Mutating a nanobody against a DUF86 domain-containing protein

The target is a bacterial DUF86 domain-containing protein with this sequence: MDRRLQNLENNIAELRELKAGYSFSDIKRDKKKEWALRYGLLESIQIVIDLSCHLAVHQNLGNAETYSECIQLLGKFDIINQELEDRLVGMAGLRNILVHEYVAVDVERLVEFLDHLDDFTAFANAVSEKFSE

The starting nanobody, numbered sequentially along its chain, is: QVQLVESGGGLVQAGGSLRLSCAASGYTSGILLMGWYRQAPGKERELVAGILVRLGITYYADSVKGRFTISRDNAKNTVYLQMNSLKPEDTAVYYCAASNDDLENADYWGQGTQVTVSS

A model of the two together, with the target as the first chain:
Amino acid sequence: MDRRLQNLENNIAELRELKAGYSFSDIKRDKKKEWALRYGLLESIQIVIDLSCHLAVHQNLGNAETYSECIQLLGKFDIINQELEDRLVGMAGLRNILVHEYVAVDVERLVEFLDHLDDFTAFANAVSEKFSE
Amino acid sequence: QVQLVESGGGLVQAGGSLRLSCAASGYTSGILLMGWYRQAPGKERELVAGILVRLGITYYADSVKGRFTISRDNAKNTVYLQMNSLKPEDTAVYYCAASNDDLENADYWGQGTQVTVSS
């Protein structure tokens, strides 16, 4: 298994544990949990981007000038479906604002985003066979 | 080619409210971020609020958090800025902006709408 895929799966497992174990109020009151949420999401999105760009190069899918274009190439060649592509491209935008720690994305919005962790699992499943071959 | 048209600016008393609208038209399918910047006389343009159009996640500058709300209506390509509890320091030209990438380097800008808050 590719180490980036393993790291993504581990990150998603930690984020699911955070979602299952704590309320919004618990996370908001504990700065360490808020850091874990923000960093876990940031790193997971970055791994999706890195794997997408890696596959675009190694499968010779085309030229990508931006991170979102790497993801779009995977959709163009049906490595991921169009619905998943659309949501993952949106996550590239979220990644950009998460690296700006002074931009106040409300913790409530990030906790709500934990309801969408299946998108990362779907991505990992969709690309995992490319690394087994 | 994206065109952004702001509306809703005007003169309001301190403590009052205004709602700004921004309609996007043209080739909008690549937009990831829409938002509002403002520029007061003699100051640099600053981010006010933004929305990730595909995810619906909103973000705000600290100076407006809790007072301003950005939203997107069911009719696509229009964003709103609801400004409550307005202060004289909110006086500025408000610009709608849109980006395929990072709003700090917005690809498209509206003409701006003046908001003036009198004490």

All structures and binding effects described here come from computational prediction, and none has been measured.

What does S99I, in the binder's CDR3, do to the starting design? It is predicted to weaken binding. S99 has no stable contact with the target, and with isoleucine there the complex cannot be modelled reliably. No lost contact explains the result, though a bulkier, branched side chain might alter the loop's shape. The starting design stays.

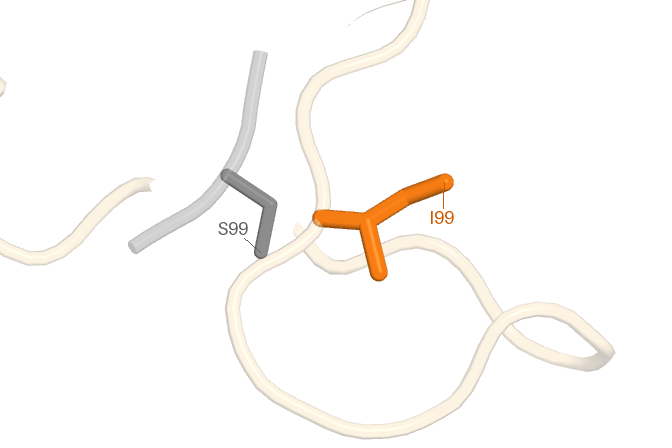
The S99I site, with no target residue near enough to draw; close-ups show the old side chain in gray, the new one in orange and target residues in blue. The close-ups each come from a single predicted structure, whose polar contacts are dashed; the discussion ignores those that don't recur across predictions.

How does L55M in CDR2 fare? It underperforms in silico by a wide margin and is dropped. The binder's L55 lies against the target's G90, M91, L94 and F113, a largely nonpolar helical patch. The methionine variant has no dependable placement on the target. Methionine is also hydrophobic, but it is unbranched and more flexible, which suggests that this patch is sensitive to shape.

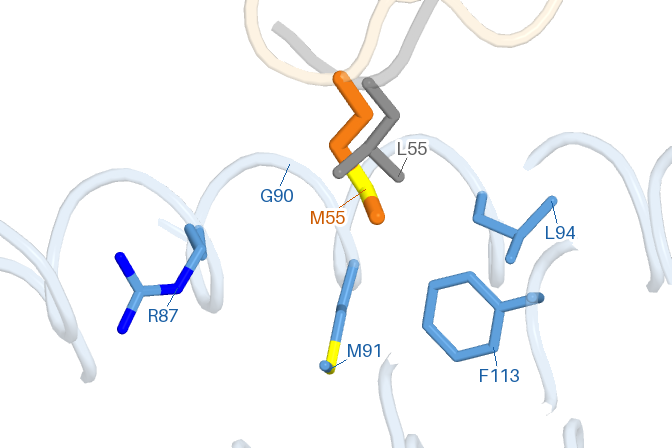
L55M beside the target's R87, G90, M91, L94 and F113.

What follows from T58P, also in CDR2? This step is predicted to improve binding. Threonine only grazes the target's V105 and R109, whereas proline rests against R109. Other contacts appear too: the binder's L47 meets the target's V103, its I57 meets V105, and its L103 meets I97. Proline restricts the backbone and may hold this stretch in a shape that suits the target. T58P is carried forward.

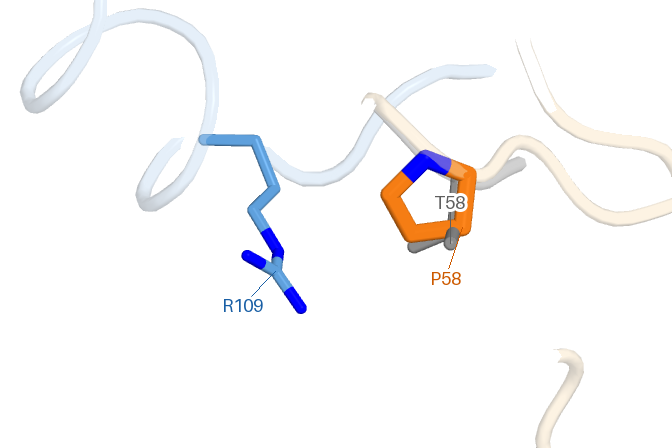
T58P with the target's R109.

What happens with Y59E+E104T, in CDR2 and CDR3 respectively? The pair is predicted to impair binding severely, and the best design so far is unchanged. The binder's Y59 covers the target's I97, V103 and V105, while its E104 hydrogen-bonds to the target's H100. The double mutant yields no trustworthy model of the complex. Replacing an aromatic ring with a charge on a hydrophobic patch is a plausible cause, but this step cannot separate the two mutations.

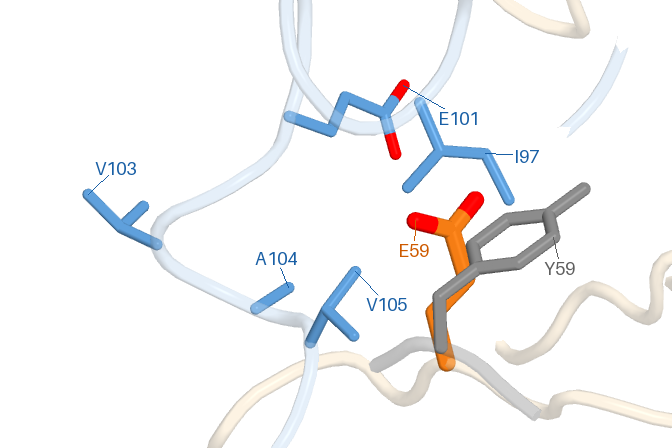
Y59E among the target's I97, E101, V103, A104 and V105.

What is the effect of L52V in CDR2? It outperforms the best design so far in silico and is kept. Leucine touches the target's G93, L94 and I97; valine touches G90, G93 and L94. The binder's L32 and L33 now both reach G93, and L32 trades the target's V89 for S68. Meanwhile the binder's L55 loses the target's F113, and its D101 loses T66. Glycines leave a helix surface open to close approach, so the shorter valine may let the neighboring CDR1 settle against it.

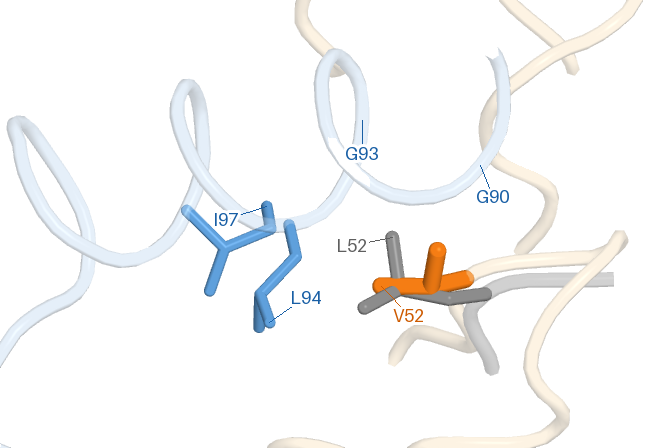
L52V against the target's G90, G93, L94 and I97.

What does the same substitution do at a nearby position, as L55V? It is predicted to weaken binding greatly and is discarded. Leucine spans the target's G90, M91 and L94, but valine retains only G90, apparently lacking the reach for the rest. Taken with the methionine result, this suggests that position 55 needs both the length and the branching of leucine.

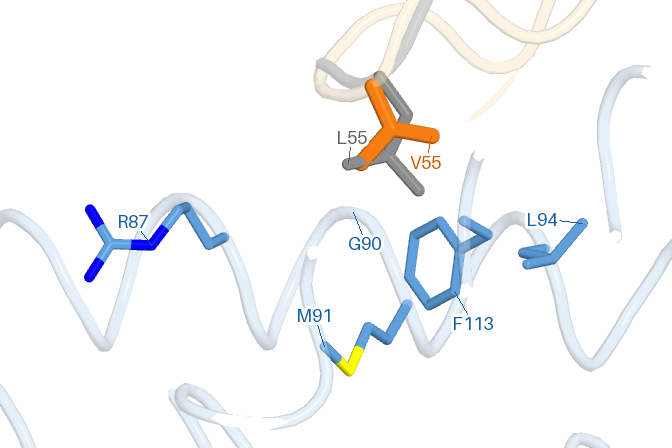
L55V near the target's R87, G90, M91, L94 and F113.

How does the design respond to L32P in CDR1? Predicted binding becomes much weaker, so leucine stays. L32 bridges the target's S68 and G93. Proline keeps G93 but exchanges S68 for V89, and the binder's R54 loses its own contact with V89. The binder's L55 regains the target's F113, evidently without compensating. The compact ring probably cannot fill the space that leucine occupies.

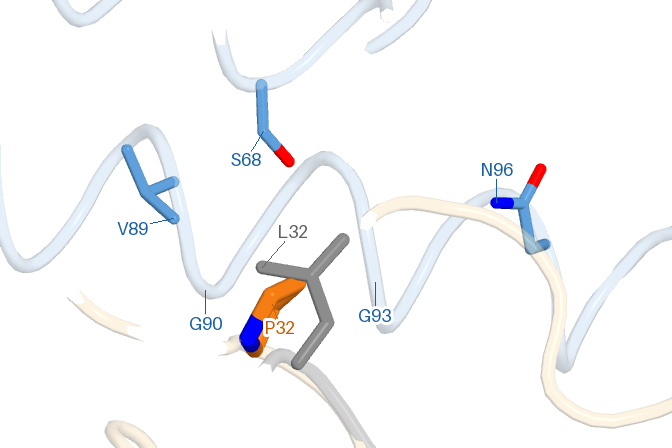
L32P with the target's S68, V89, G90, G93 and N96.

What comes of N100R+D101Q in CDR3? Predicted binding is essentially unchanged, and the pair is not adopted at this step. N100 has no lasting contact, whereas arginine forms a salt bridge with the target's E69. Glutamine preserves the backbone hydrogen bond from D101 to the target's N96 and gives up the side-chain one, while touching T66 and hydrogen-bonding to the backbone of Y67. The binder's L32 and L55 also pick up contacts. The gains may be offset by the lost bond or by the cost of ordering long side chains.

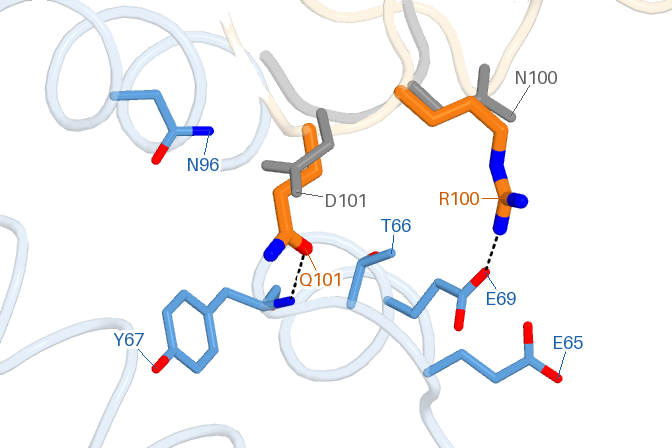
N100R+D101Q with the target's E65, T66, Y67, E69 and N96.

How does L32Y compare with the best design so far? It underperforms heavily in silico and is set aside. Tyrosine touches the target's V89 in place of S68 and G93. The binder's V52 also loses G93, and its R54 loses V89 and G90, although L55 recovers the target's F113. The ring seems too large for leucine's place and may push CDR2 partly off the helix.

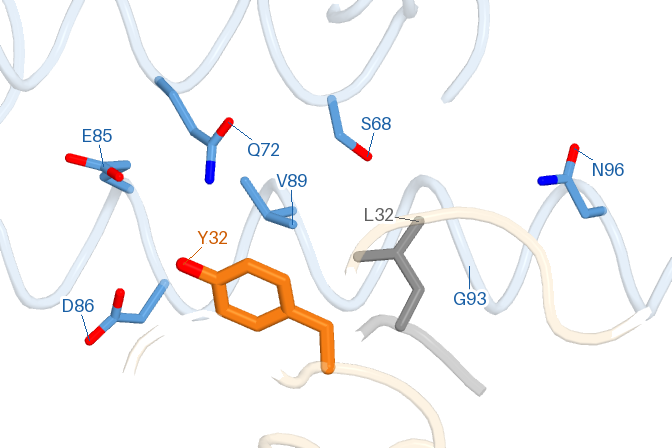
L32Y among the target's S68, Q72, E85, D86, V89, G93 and N96.

What is the result of L32T+L33I in CDR1? The pair is predicted to impair binding sharply and is not retained. Threonine merely brushes the target's S68, V89 and G93, while isoleucine keeps the contacts that L33 makes with G93 and I97. The visible loss is at position 32, which makes the short threonine the likelier cause, though a cost from isoleucine cannot be excluded.

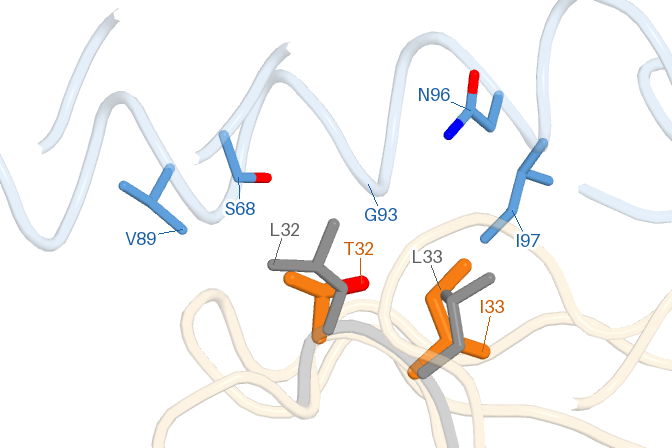
L32T+L33I beside the target's S68, V89, G93, N96 and I97.

What about L32S on its own? It is predicted to weaken binding, so the best design so far stands. Serine leaves the target's S68 and G93 for V89, and the binder's V52 and R54 lose G93 and V89 respectively. New contacts form elsewhere, including a hydrogen bond from the binder's D101 to the backbone of the target's Y67, which may soften the loss. Across these substitutions, only leucine fits snugly against both S68 and G93.

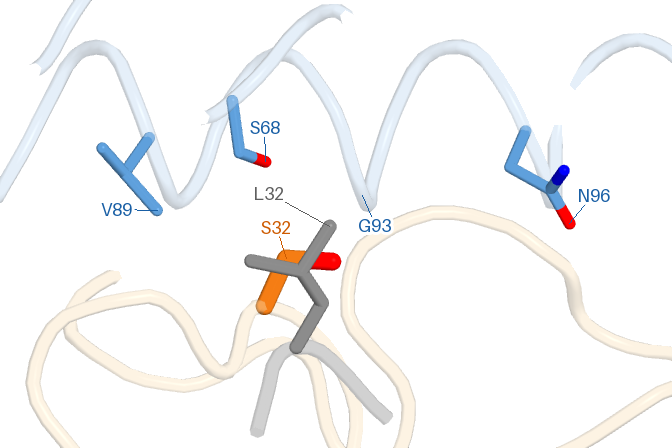
L32S with the target's S68, V89, G93 and N96.

How does L55V+N100D+D101E, spanning CDR2 and CDR3, perform? It falls far behind in silico, and none of it is kept. Valine again holds only the target's G90, losing M91 and L94. Aspartate at 100 scarcely reaches the target's T66, and glutamate at 101 keeps just the backbone hydrogen bond to N96. L55V alone already carries a large predicted penalty, so this step says little about the two acidic residues beyond their failure to rescue it.

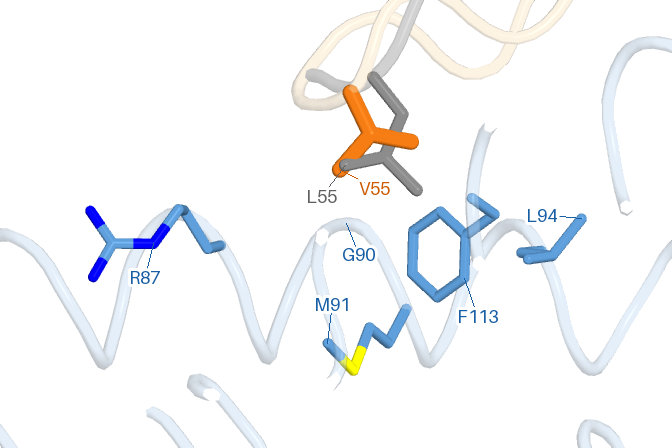
L55V, from the triple mutant, near the target's R87, G90, M91, L94 and F113.

What does V52H do in CDR2? It is predicted to weaken binding substantially, and valine remains. V52 sits close against the target's G90, G93 and L94, and with histidine no convincing bound arrangement emerges. A bulky polar ring probably has no room on this helix face, which agrees with valine being favored over the larger leucine.

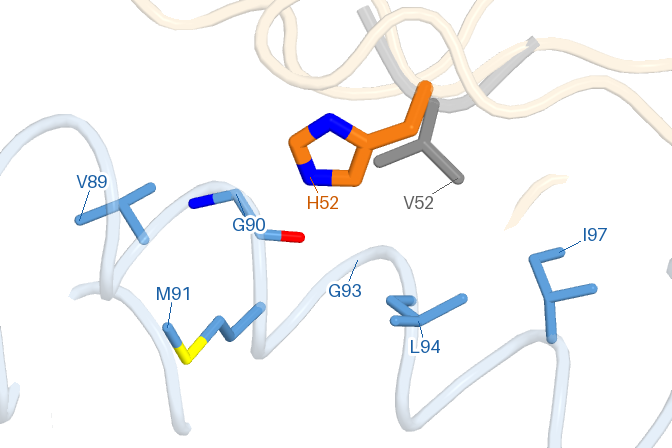
V52H laid onto the earlier design's pose, with the target's V89, G90, M91, G93, L94 and I97.

What is the outcome of E104Q in CDR3? It performs about the same in silico and is not carried forward. The binder's E104 touches and hydrogen-bonds to the target's H100, but it also lies near the like charge of the target's E101. Glutamine rests against H100 and Y102 without that hydrogen bond. Relief from repulsion and the loss of the bond may roughly cancel.

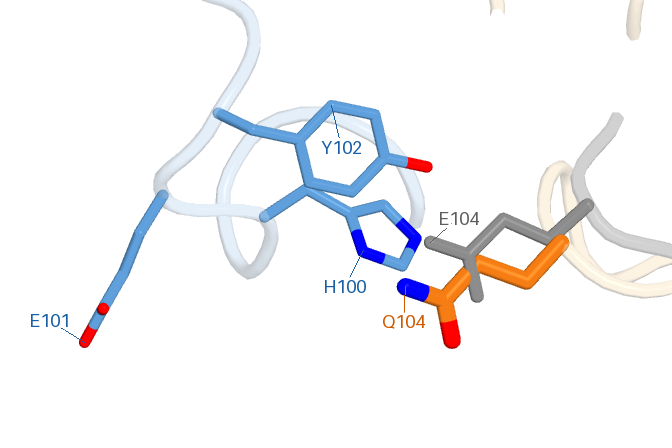
E104Q beside the target's H100, E101 and Y102.

How does R54H in CDR2 turn out? It is predicted to impair binding, so arginine is retained. R54 lies along the target's V89 and G90 and forms a salt bridge with D86. Histidine keeps V89 and G90 but loses D86, and the binder's V52 slips off the target's L94. Shorter and mostly uncharged, histidine appears unable to replace arginine's pairing with the aspartate.

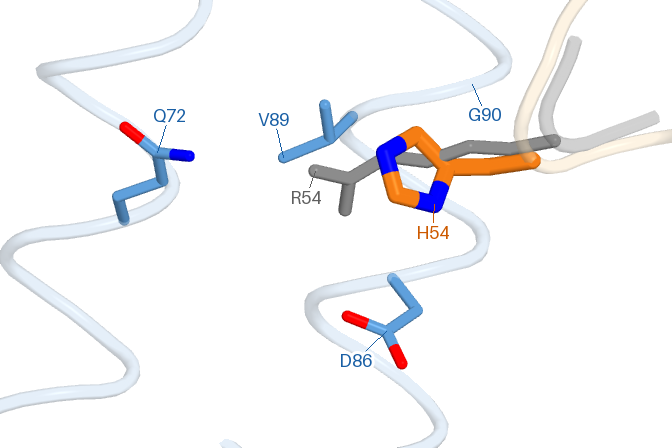
R54H with the target's Q72, D86, V89 and G90.

What happens when earlier CDR3 mutations are combined as S99I+N100R+D101Q? Together they are predicted to strengthen binding, and all three are kept. The binder's R100 touches the target's T66 and forms a salt bridge with E69. Its Q101 lies against T66 and Y67, hydrogen-bonds to the backbone of Y67 and keeps the backbone bond to N96. In CDR1, S29 gains a backbone hydrogen bond to the target's Q72, L32 reaches A92 and L33 reaches N96.

Because N100R+D101Q is neutral on the same background, S99I makes the difference here, even though it underperforms alone in the starting design. I99 still has no stable target contact, so it presumably acts indirectly, perhaps by shaping the loop for its new neighbors.

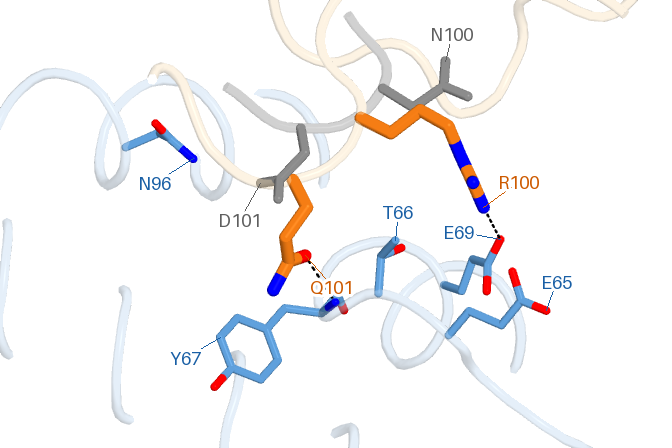
N100R+D101Q, from the triple mutant, with the target's E65, T66, Y67, E69 and N96.

What does L33N+L103I, in CDR1 and CDR3 respectively, bring? The pair outperforms the best design so far in silico and is adopted. L33 rests against the target's G93, N96 and I97, whereas asparagine hydrogen-bonds to N96 and to the backbone of G93. Isoleucine at 103 gives up leucine's backbone bond to N96, keeps the target's H100 and adds I97. The binder's L55 gains a backbone hydrogen bond to the target's R109, while its S29 loses the bond to Q72 and its R54 packs less against D86.

The mutations may be complementary, with asparagine satisfying polar groups while isoleucine takes over covering I97. Neither is tested alone.

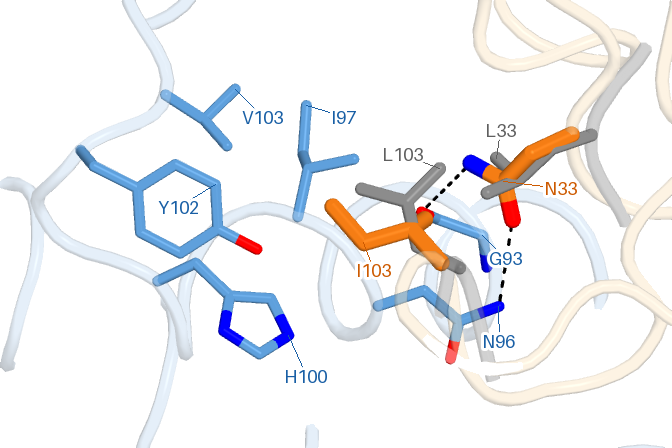
L33N+L103I among the target's G93, N96, I97, H100, Y102 and V103.

What is the consequence of I57N in CDR2? It is predicted to weaken binding, and isoleucine stays. I57 lies against the target's R109, while asparagine makes only glancing contact with R109 and L94. An arginine's long hydrocarbon stem can support nonpolar packing, and the amide appears to give this up without gaining a hydrogen bond.

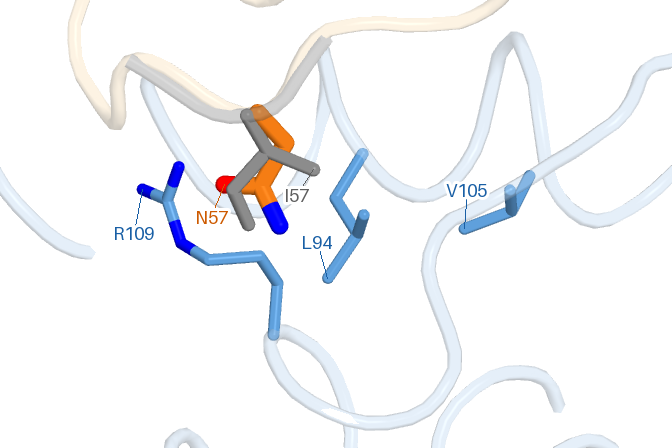
I57N near the target's L94, V105 and R109.

The best design overall carries L33N+L52V+T58P+S99I+N100R+D101Q+L103I. It is predicted to bind far better than the starting design, and its interface is modelled with confidence.

Its sequence is: QVQLVESGGGLVQAGGSLRLSCAASGYTSGILNMGWYRQAPGKERELVAGIVVRLGIPYYADSVKGRFTISRDNAKNTVYLQMNSLKPEDTAVYYCAAIRQDIENADYWGQGTQVTVSS

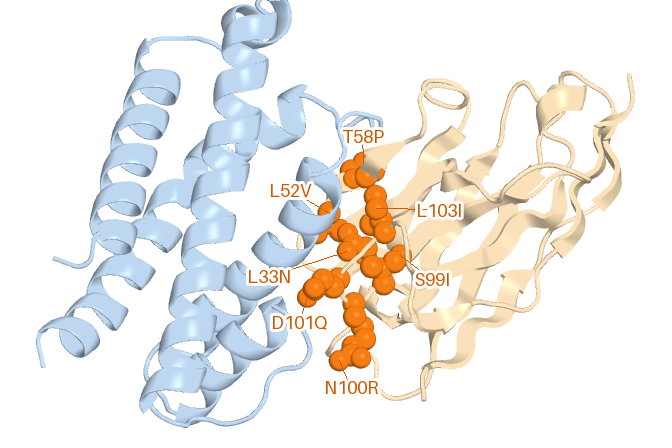
The whole final complex, with the target in pale blue, the binder in pale orange and the side chains that differ from the start as orange spheres.

The predictions favor a binder that fits closely against the target's helix around G90, G93 and L94. That means a compact hydrophobic residue such as valine at binder position 52, and leucine at 32 and 55. They also favor arginine at 54 to pair with the target's D86, isoleucine at 57 against R109, and proline at 58. The binder's Y59 covers the target's I97 and V103, and the backbone of its Y60 hydrogen-bonds to that of the target's A104.

Elsewhere, the favored residues come in groups. The binder's N33, bonding to the target's G93 and N96, goes with I103 against I97 and H100. Its R100, which finally pairs with the target's E65 and E69, and its Q101, along T66 and Y67, are favored when I99 accompanies them. Binder position 104 tolerates glutamate or glutamine.

The predictions argue against a bulky ring at 52, against the smaller, aromatic or unbranched replacements tried for the leucines at 32 and 55, and against losing the long positive side chain at 54. They also disfavor a polar amide at 57 and, less certainly, a charge at 59.